Side-chain recognition at a strand edge of a LytTR domain

The surface covered by the binder is the edge of a β-strand and the patch beside it, where aliphatic and aromatic side chains lie among charged ones. It belongs to a LytTR family DNA-binding domain-containing protein from Parabacteroides. All structures and outcomes here are computed predictions, and real binding may differ.

Target sequence: MEQLIFEETFFLYSNKNNMWQVEYNDIVSIECDKPYVRFLLKKSKMIIIKKSLFDVQKNLNEKLFVRINRKTIVNIENVQSVFKNRDVYSLLMQNGLEYVVSIRTVSLVRKCFFLLNSSEKKDKDREDENIQF

Starting 64-residue minibinder: HIKVEDTKEYKEFKEAEKKVKEVSKKTGESAEVIIEMSGTLKQVVKLLKKGIAFYKKFIKENEQ

This is the structural model for those sequences.
Amino acid sequence: MEQLIFEETFFLYSNKNNMWQVEYNDIVSIECDKPYVRFLLKKSKMIIIKKSLFDVQKNLNEKLFVRINRKTIVNIENVQSVFKNRDVYSLLMQNGLEYVVSIRTVSLVRKCFFLLNSSEKKDKDREDENIQF
Amino acid sequence: HIKVEDTKEYKEFKEAEKKVKEVSKKTGESAEVIIEMSGTLKQVVKLLKKGIAFYKKFIKENEQ
């Protein structure tokens, strides 16, 4: 039987012959390719499983895994930088992928970085200038 | 009739995977593609083509 089991920091996917464990923090983005989804991970890794983007999305932390269009979810913790050319905003992801995004998505990325910084024990000297994530 | 393992695409995918390992020895960089091989032969062949493209991109970027 196919099983997709979501735990606190990872999910497990199993079927008759296969089992994979995927850490959420390793996920850079998820792309729809019906009837499959592609998980694009850190370190040039790609995992393709037979699930819908909706089924995966509904079990992910919606504050971190942001749907940027009908075919793509990004993990905003794995944004390397945000950049703008004219009126077009883009995310550069930690694995080198680039995605065009809305200004609302940029705002979510910035909020994520402020929340992470405020909730950690950190050097008080850290500064939030010229943001590259 | 025809098994996935007997397709041109499967053989090309495994060849690309071997070349990735050779590049990894030289560069220390790695790549990995994992594909659920469930569905029709046509569906799996399409996924293999995407895996091949992913490996070929890695190879090109790391052999320059």

Binder residues E32, I34 and E36 form backbone hydrogen bonds with target S44, M46 and I48, while the binder's second helix covers the adjoining side chains. Each candidate is compared with the baseline, the best design so far. Substitutions always refer to the binder.

The first candidate is S30N+I35Q+E36D+S38W. S30 and I35 only graze the target, E36 hydrogen-bonds to target Y13 and the backbone of target K50, and S38 has a backbone hydrogen bond with target Y36. When these substitutions are introduced, the predicted complex is much weaker. No reliable pose emerges, and the cause cannot be assigned to one change.

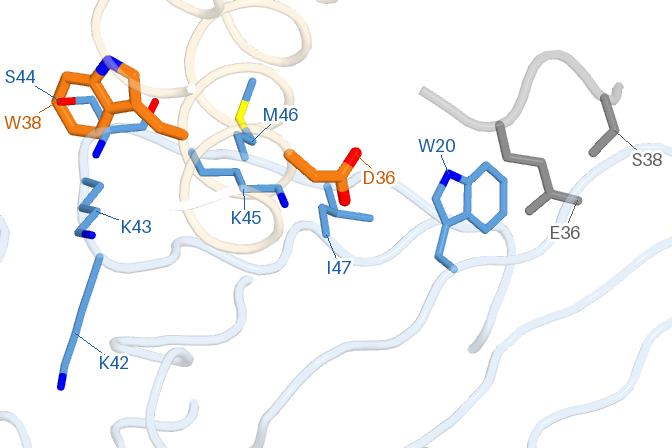
E36D and S38W overlaid on the baseline pose, with old side chains gray, new ones orange and target residues, including W20, K45 and M46, blue. Here and below, any dashes link polar atoms that lie close in one sampled model; the text goes by what most predictions agree on, which may be fewer bonds.

S38E+G39Y+F54L+F58Y again replaces S38, along with two marginal contacts, G39 and F58, and the F54 ring, which rests on target S44, K45 and M46. Under this variant, interaction is expected to be strongly disfavoured. The binder's placement becomes uncertain, perhaps through altered loop geometry or poorer helix packing.

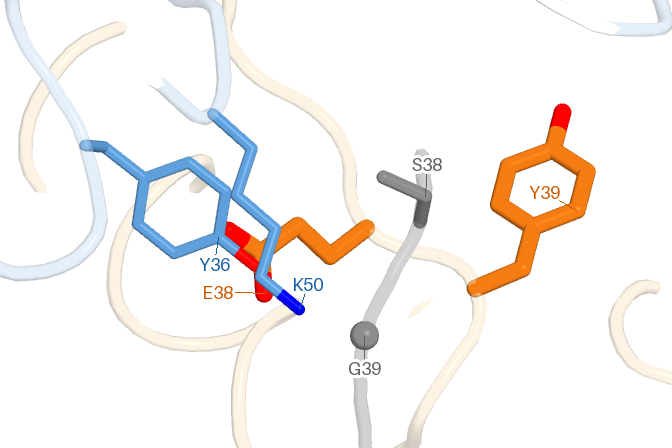
G39Y and S38E overlaid on the baseline pose near target Y36 and K50.

V33A shortens a strand residue lying against target M46. On this substitution, predicted binding suffers greatly, with no dependable pose. Alanine offers less nonpolar surface and favours strands less than valine, and either could matter.

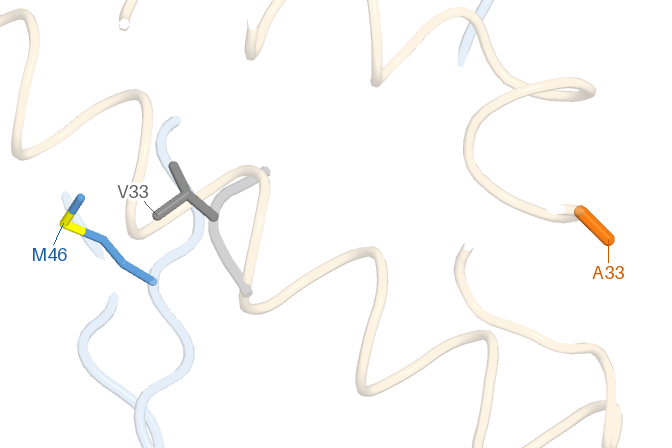
V33A overlaid on the baseline pose beside target M46.

Q43I replaces a helix glutamine that leans on target Y36. The computed consequence is greatly weakened binding. No trustworthy contacts can be read, but a branched hydrocarbon may suit this partly polar site less than a flexible amide.

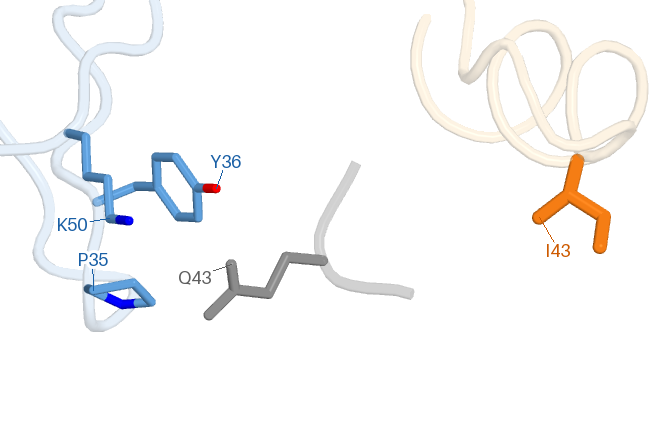
Q43I overlaid on the baseline pose near target P35, Y36 and K50.

F54L alone exchanges the ring covering target S44, K45 and M46 for an aliphatic group. Introduce it and the prediction is a steep decline in binding, without a settled pose. Hydrophobicity by itself seems insufficient here.

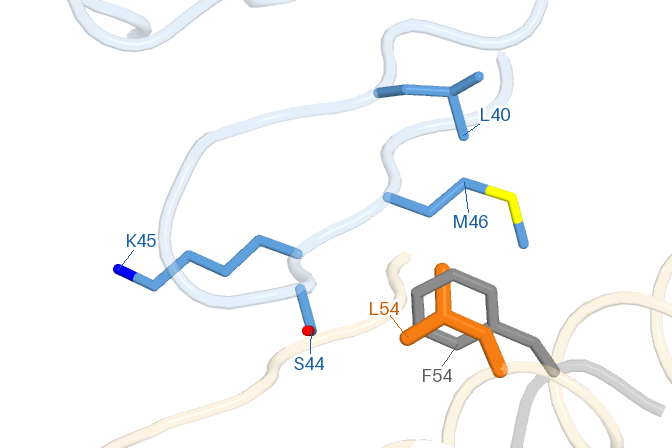
F54L with target L40, S44, K45 and M46.

F54V puts a smaller side chain over the same three residues. When it is introduced, the modelled complex is much weaker. Valine reaches only target M46, and binder E32 loses its packing and salt bridge with target K45. The breadth of the ring probably supplies what both aliphatic replacements lack.

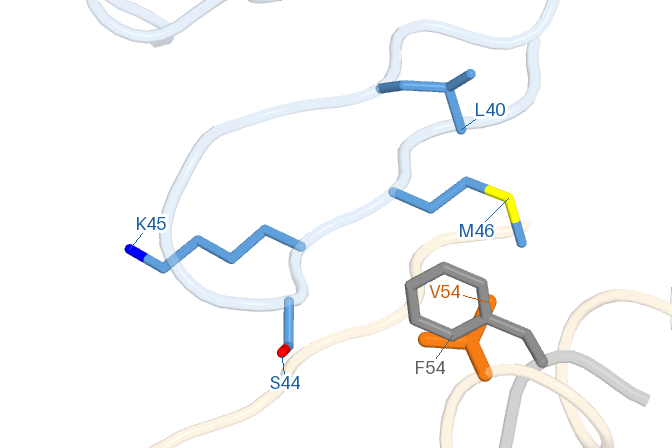
F54V with target L40, S44, K45 and M46.

S38P alters the loop residue that has a backbone hydrogen bond with target Y36. Under this variant, interaction is predicted to be heavily disfavoured, and the pose is unresolved. Proline lacks an amide hydrogen and restricts the backbone, which may disrupt that bond or the loop's shape.

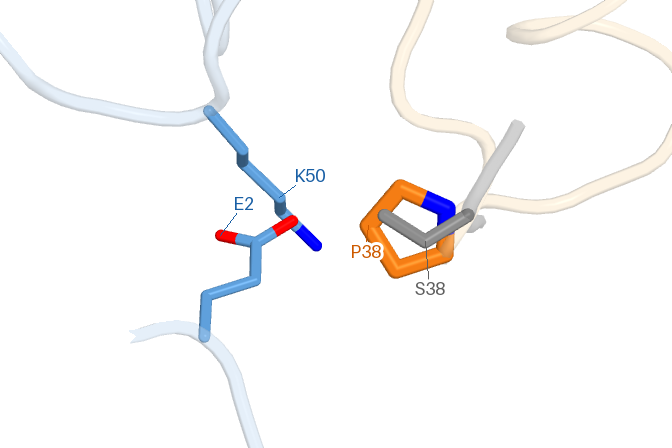
S38P with target E2 and K50.

In V33I+I35E+L47E+F54L, the original V33 and F54 contact target M46, I35 skims target I48, and L47 lies on target Y36 and I48. On this combination, computed binding suffers severely, leaving no credible pose. F54L is already harmful alone, and two carboxylates near target I48 may add a desolvation cost.

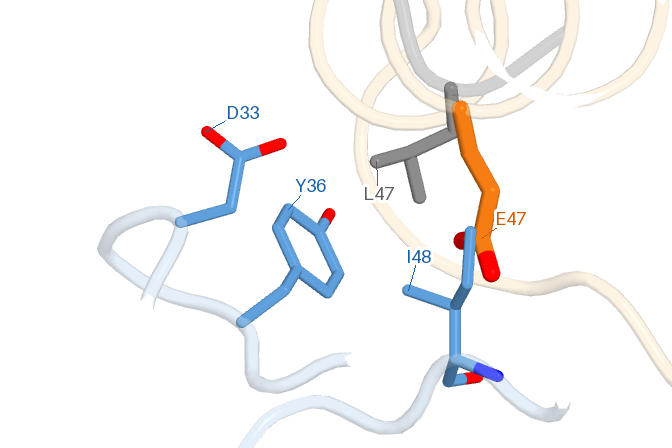
L47E overlaid on the baseline pose near target D33, Y36 and I48.

I35V+Q43I+L47W+K50V changes three residues near target Y36 or I48, plus binder K50, which pairs with target D33 and lies against target R38. The predicted consequence is sharply weakened binding. The complex is poorly defined, and Q43I could suffice to explain the loss.

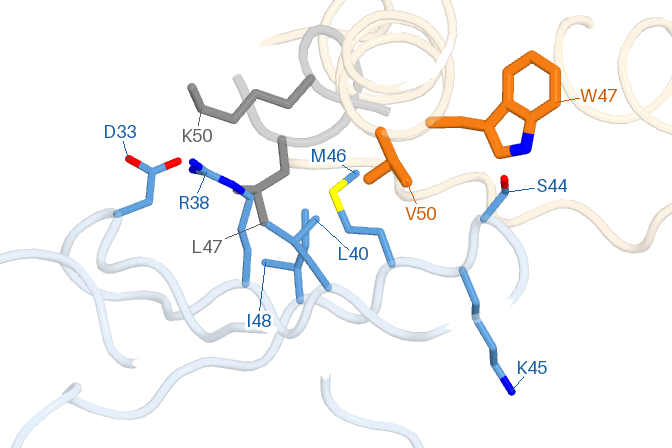
K50V and L47W overlaid on the baseline pose near target D33, R38, M46 and I48.

V33M lengthens the side chain touching target M46. Introduce it and a large decline in binding is expected. Methionine keeps that contact and binder I35 settles onto target I48, although binder E32 no longer packs against target K45. These small shifts do not explain so large a loss.

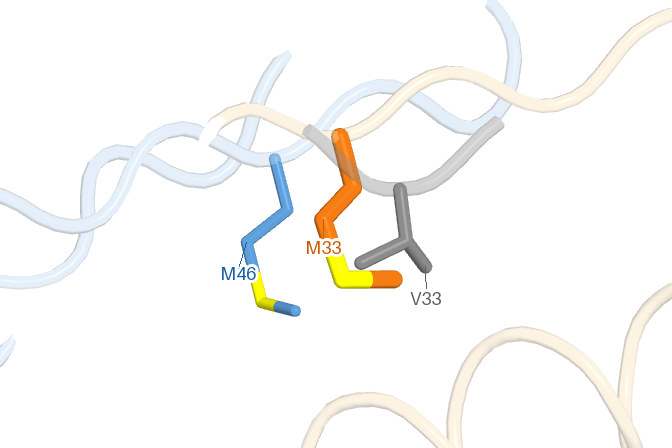
V33M beside target M46.

F58S removes a helix ring that only brushes target S44. When it is introduced, the predicted complex is tighter, and this candidate becomes the baseline. Serine makes no lasting target contact, binder E32 loses its packing and salt bridge with target K45, and binder E36 stops packing against target Y13. The contacts leave the gain unexplained.

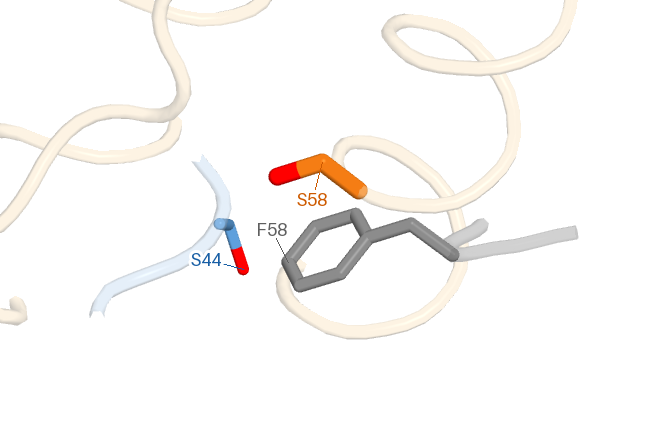
F58S beside target S44.

V33M now appears alongside S58, again replacing the valine against target M46. Under this variant, modelled interaction is strongly disfavoured, this time without a reliable pose. Taken with V33A, this suggests that the strand benefits from valine's compact, β-branched shape.

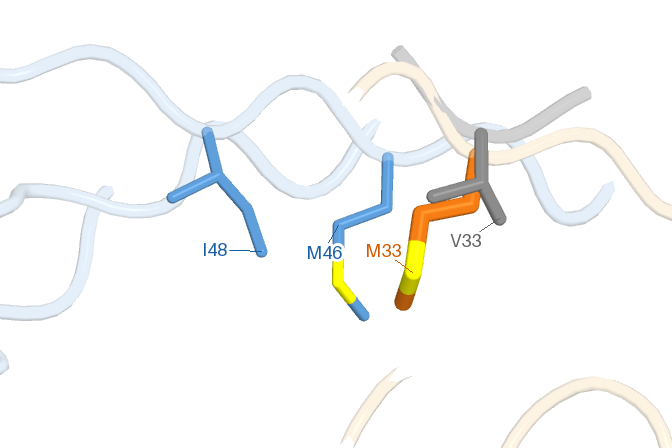
V33M with target M46 and I48.

A31Q enlarges a loop residue nestled against target S44. Here predicted binding suffers badly. The binder has no clear placement, possibly because glutamine crowds the approach to the paired strands.

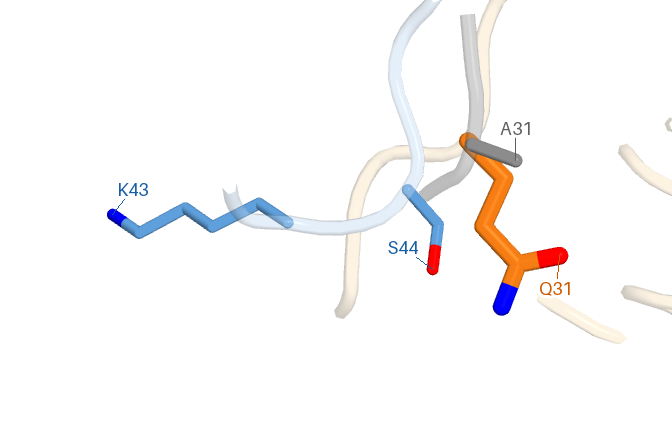
A31Q with target K43 and S44.

L47A trims the helix residue lying on target Y36 and I48. The computed consequence is strengthened binding, and the substitution joins F58S in the baseline. Alanine retains only the Y36 contact. Binder Q43 and V44 gain backbone hydrogen bonds with target Y36, and Q43 also bonds to target K50. Binder S38 loses its bond to Y36, and binder K50 its salt bridge with target D33. The smaller side chain plausibly lets the helix seat better around the tyrosine.

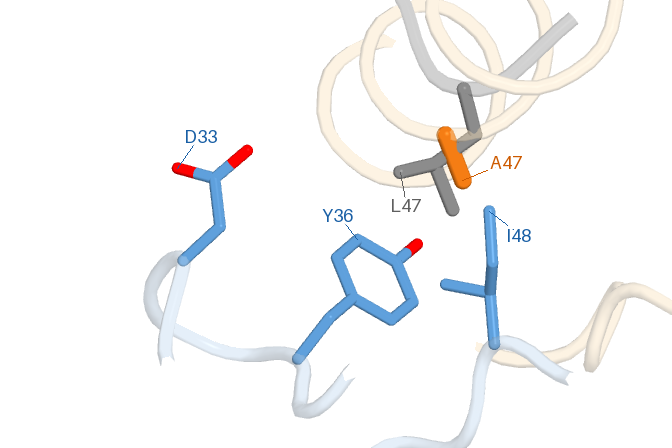
L47A with target D33, Y36 and I48.

The next candidate is E36I+A47Y+K50R+K57V. In the baseline, E36 touches target E2, Y13 and K50, A47 meets target Y36, binder K50 lies against target R38, and K57 grazes target L97. Introduce the set and predicted binding declines steeply. No firm pose remains. Renewed bulk at position 47 is one possible cause, though it is not isolated.

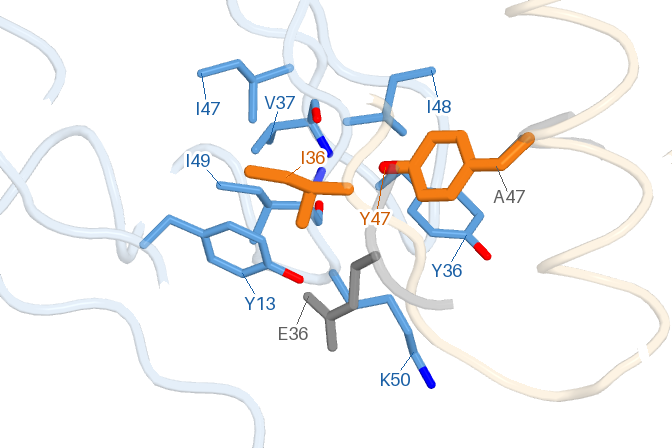
E36I and A47Y overlaid on the baseline pose near target Y13, Y36, I48 and K50.

E9D+E36D+K50T+S58F changes two residues without steady target contacts, E9 and S58, and two near like charges, E36 by target E2 and binder K50 by target R38. When these are introduced, the modelled complex is tighter, and all four enter the baseline. T50 rests on target M46 and I48, while D36 touches target Y13 and I49 and stays near E2. The restored F58 brushes target S44, binder E32 regains its packing and salt bridge with target K45, and binder I35 loses its packing on I48. Trading repulsion at position 50 for nonpolar contact may help, but the credit belongs to the set.

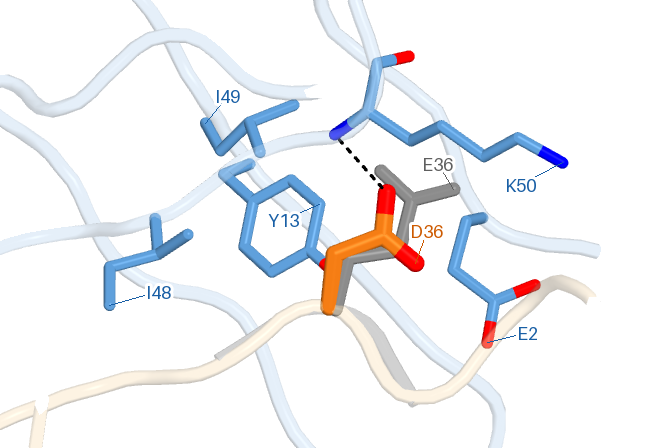
E36D with target E2, Y13, I48, I49 and K50.

S30P+E32R+F54L+F58W alters the peripheral S30 and F58, the E32 salt bridge to target K45, and the F54 ring over target S44 to M46. Under this variant, interaction is expected to be greatly disfavoured, so the baseline stands. The pose is indeterminate. Arginine beside a lysine may compound the cost of F54L.

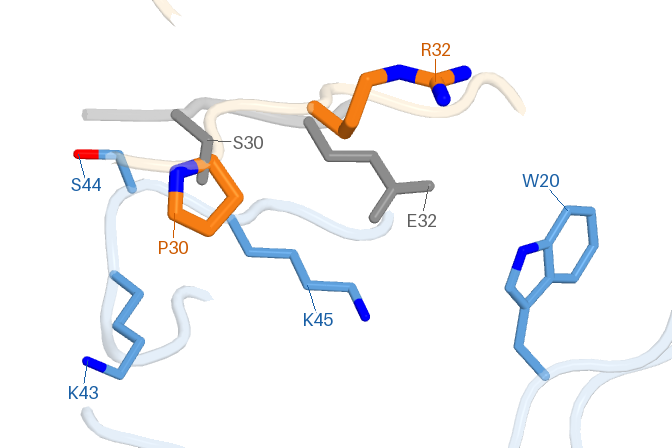
E32R and S30P overlaid on the baseline pose near target W20, K43, S44 and K45.

The best design of the series carries E9D+E36D+L47A+K50T and is predicted to bind far better than the start, with a confidently modelled interface.

Final sequence: HIKVEDTKDYKEFKEAEKKVKEVSKKTGESAEVIIDMSGTLKQVVKALKTGIAFYKKFIKENEQ

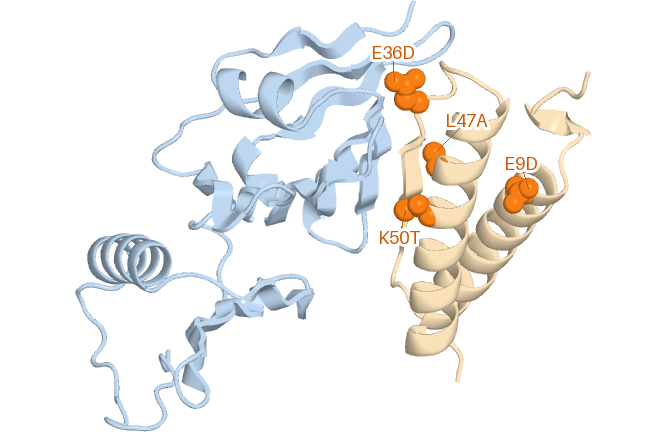
The final complex, with the target pale blue, the binder pale orange and side chains that differ from the start as orange spheres.

Against this target, the predictions favour a binder whose residues 32 to 36 pair with the exposed strand backbone. They favour an acid at 32 facing target K45, valine at 33 against target M46, and a hydrophobic side chain such as the unvaried I34 among target Y13, W20 and I47. An acidic residue at 36 lies against target Y13, and the flanking loops do best with A31 and S38 retained.

On the helix, the predictions favour glutamine at 43 and a small residue at 47 around target Y36, with phenylalanine at 54 spanning target S44 to M46. The best design also pairs binder K46 with target D33 and places a neutral threonine at 50, though neither is tested alone. The changes to avoid, on this computed evidence, are alanine or methionine at 33, leucine or valine at 54, isoleucine at 43, glutamine at 31 and proline at 38.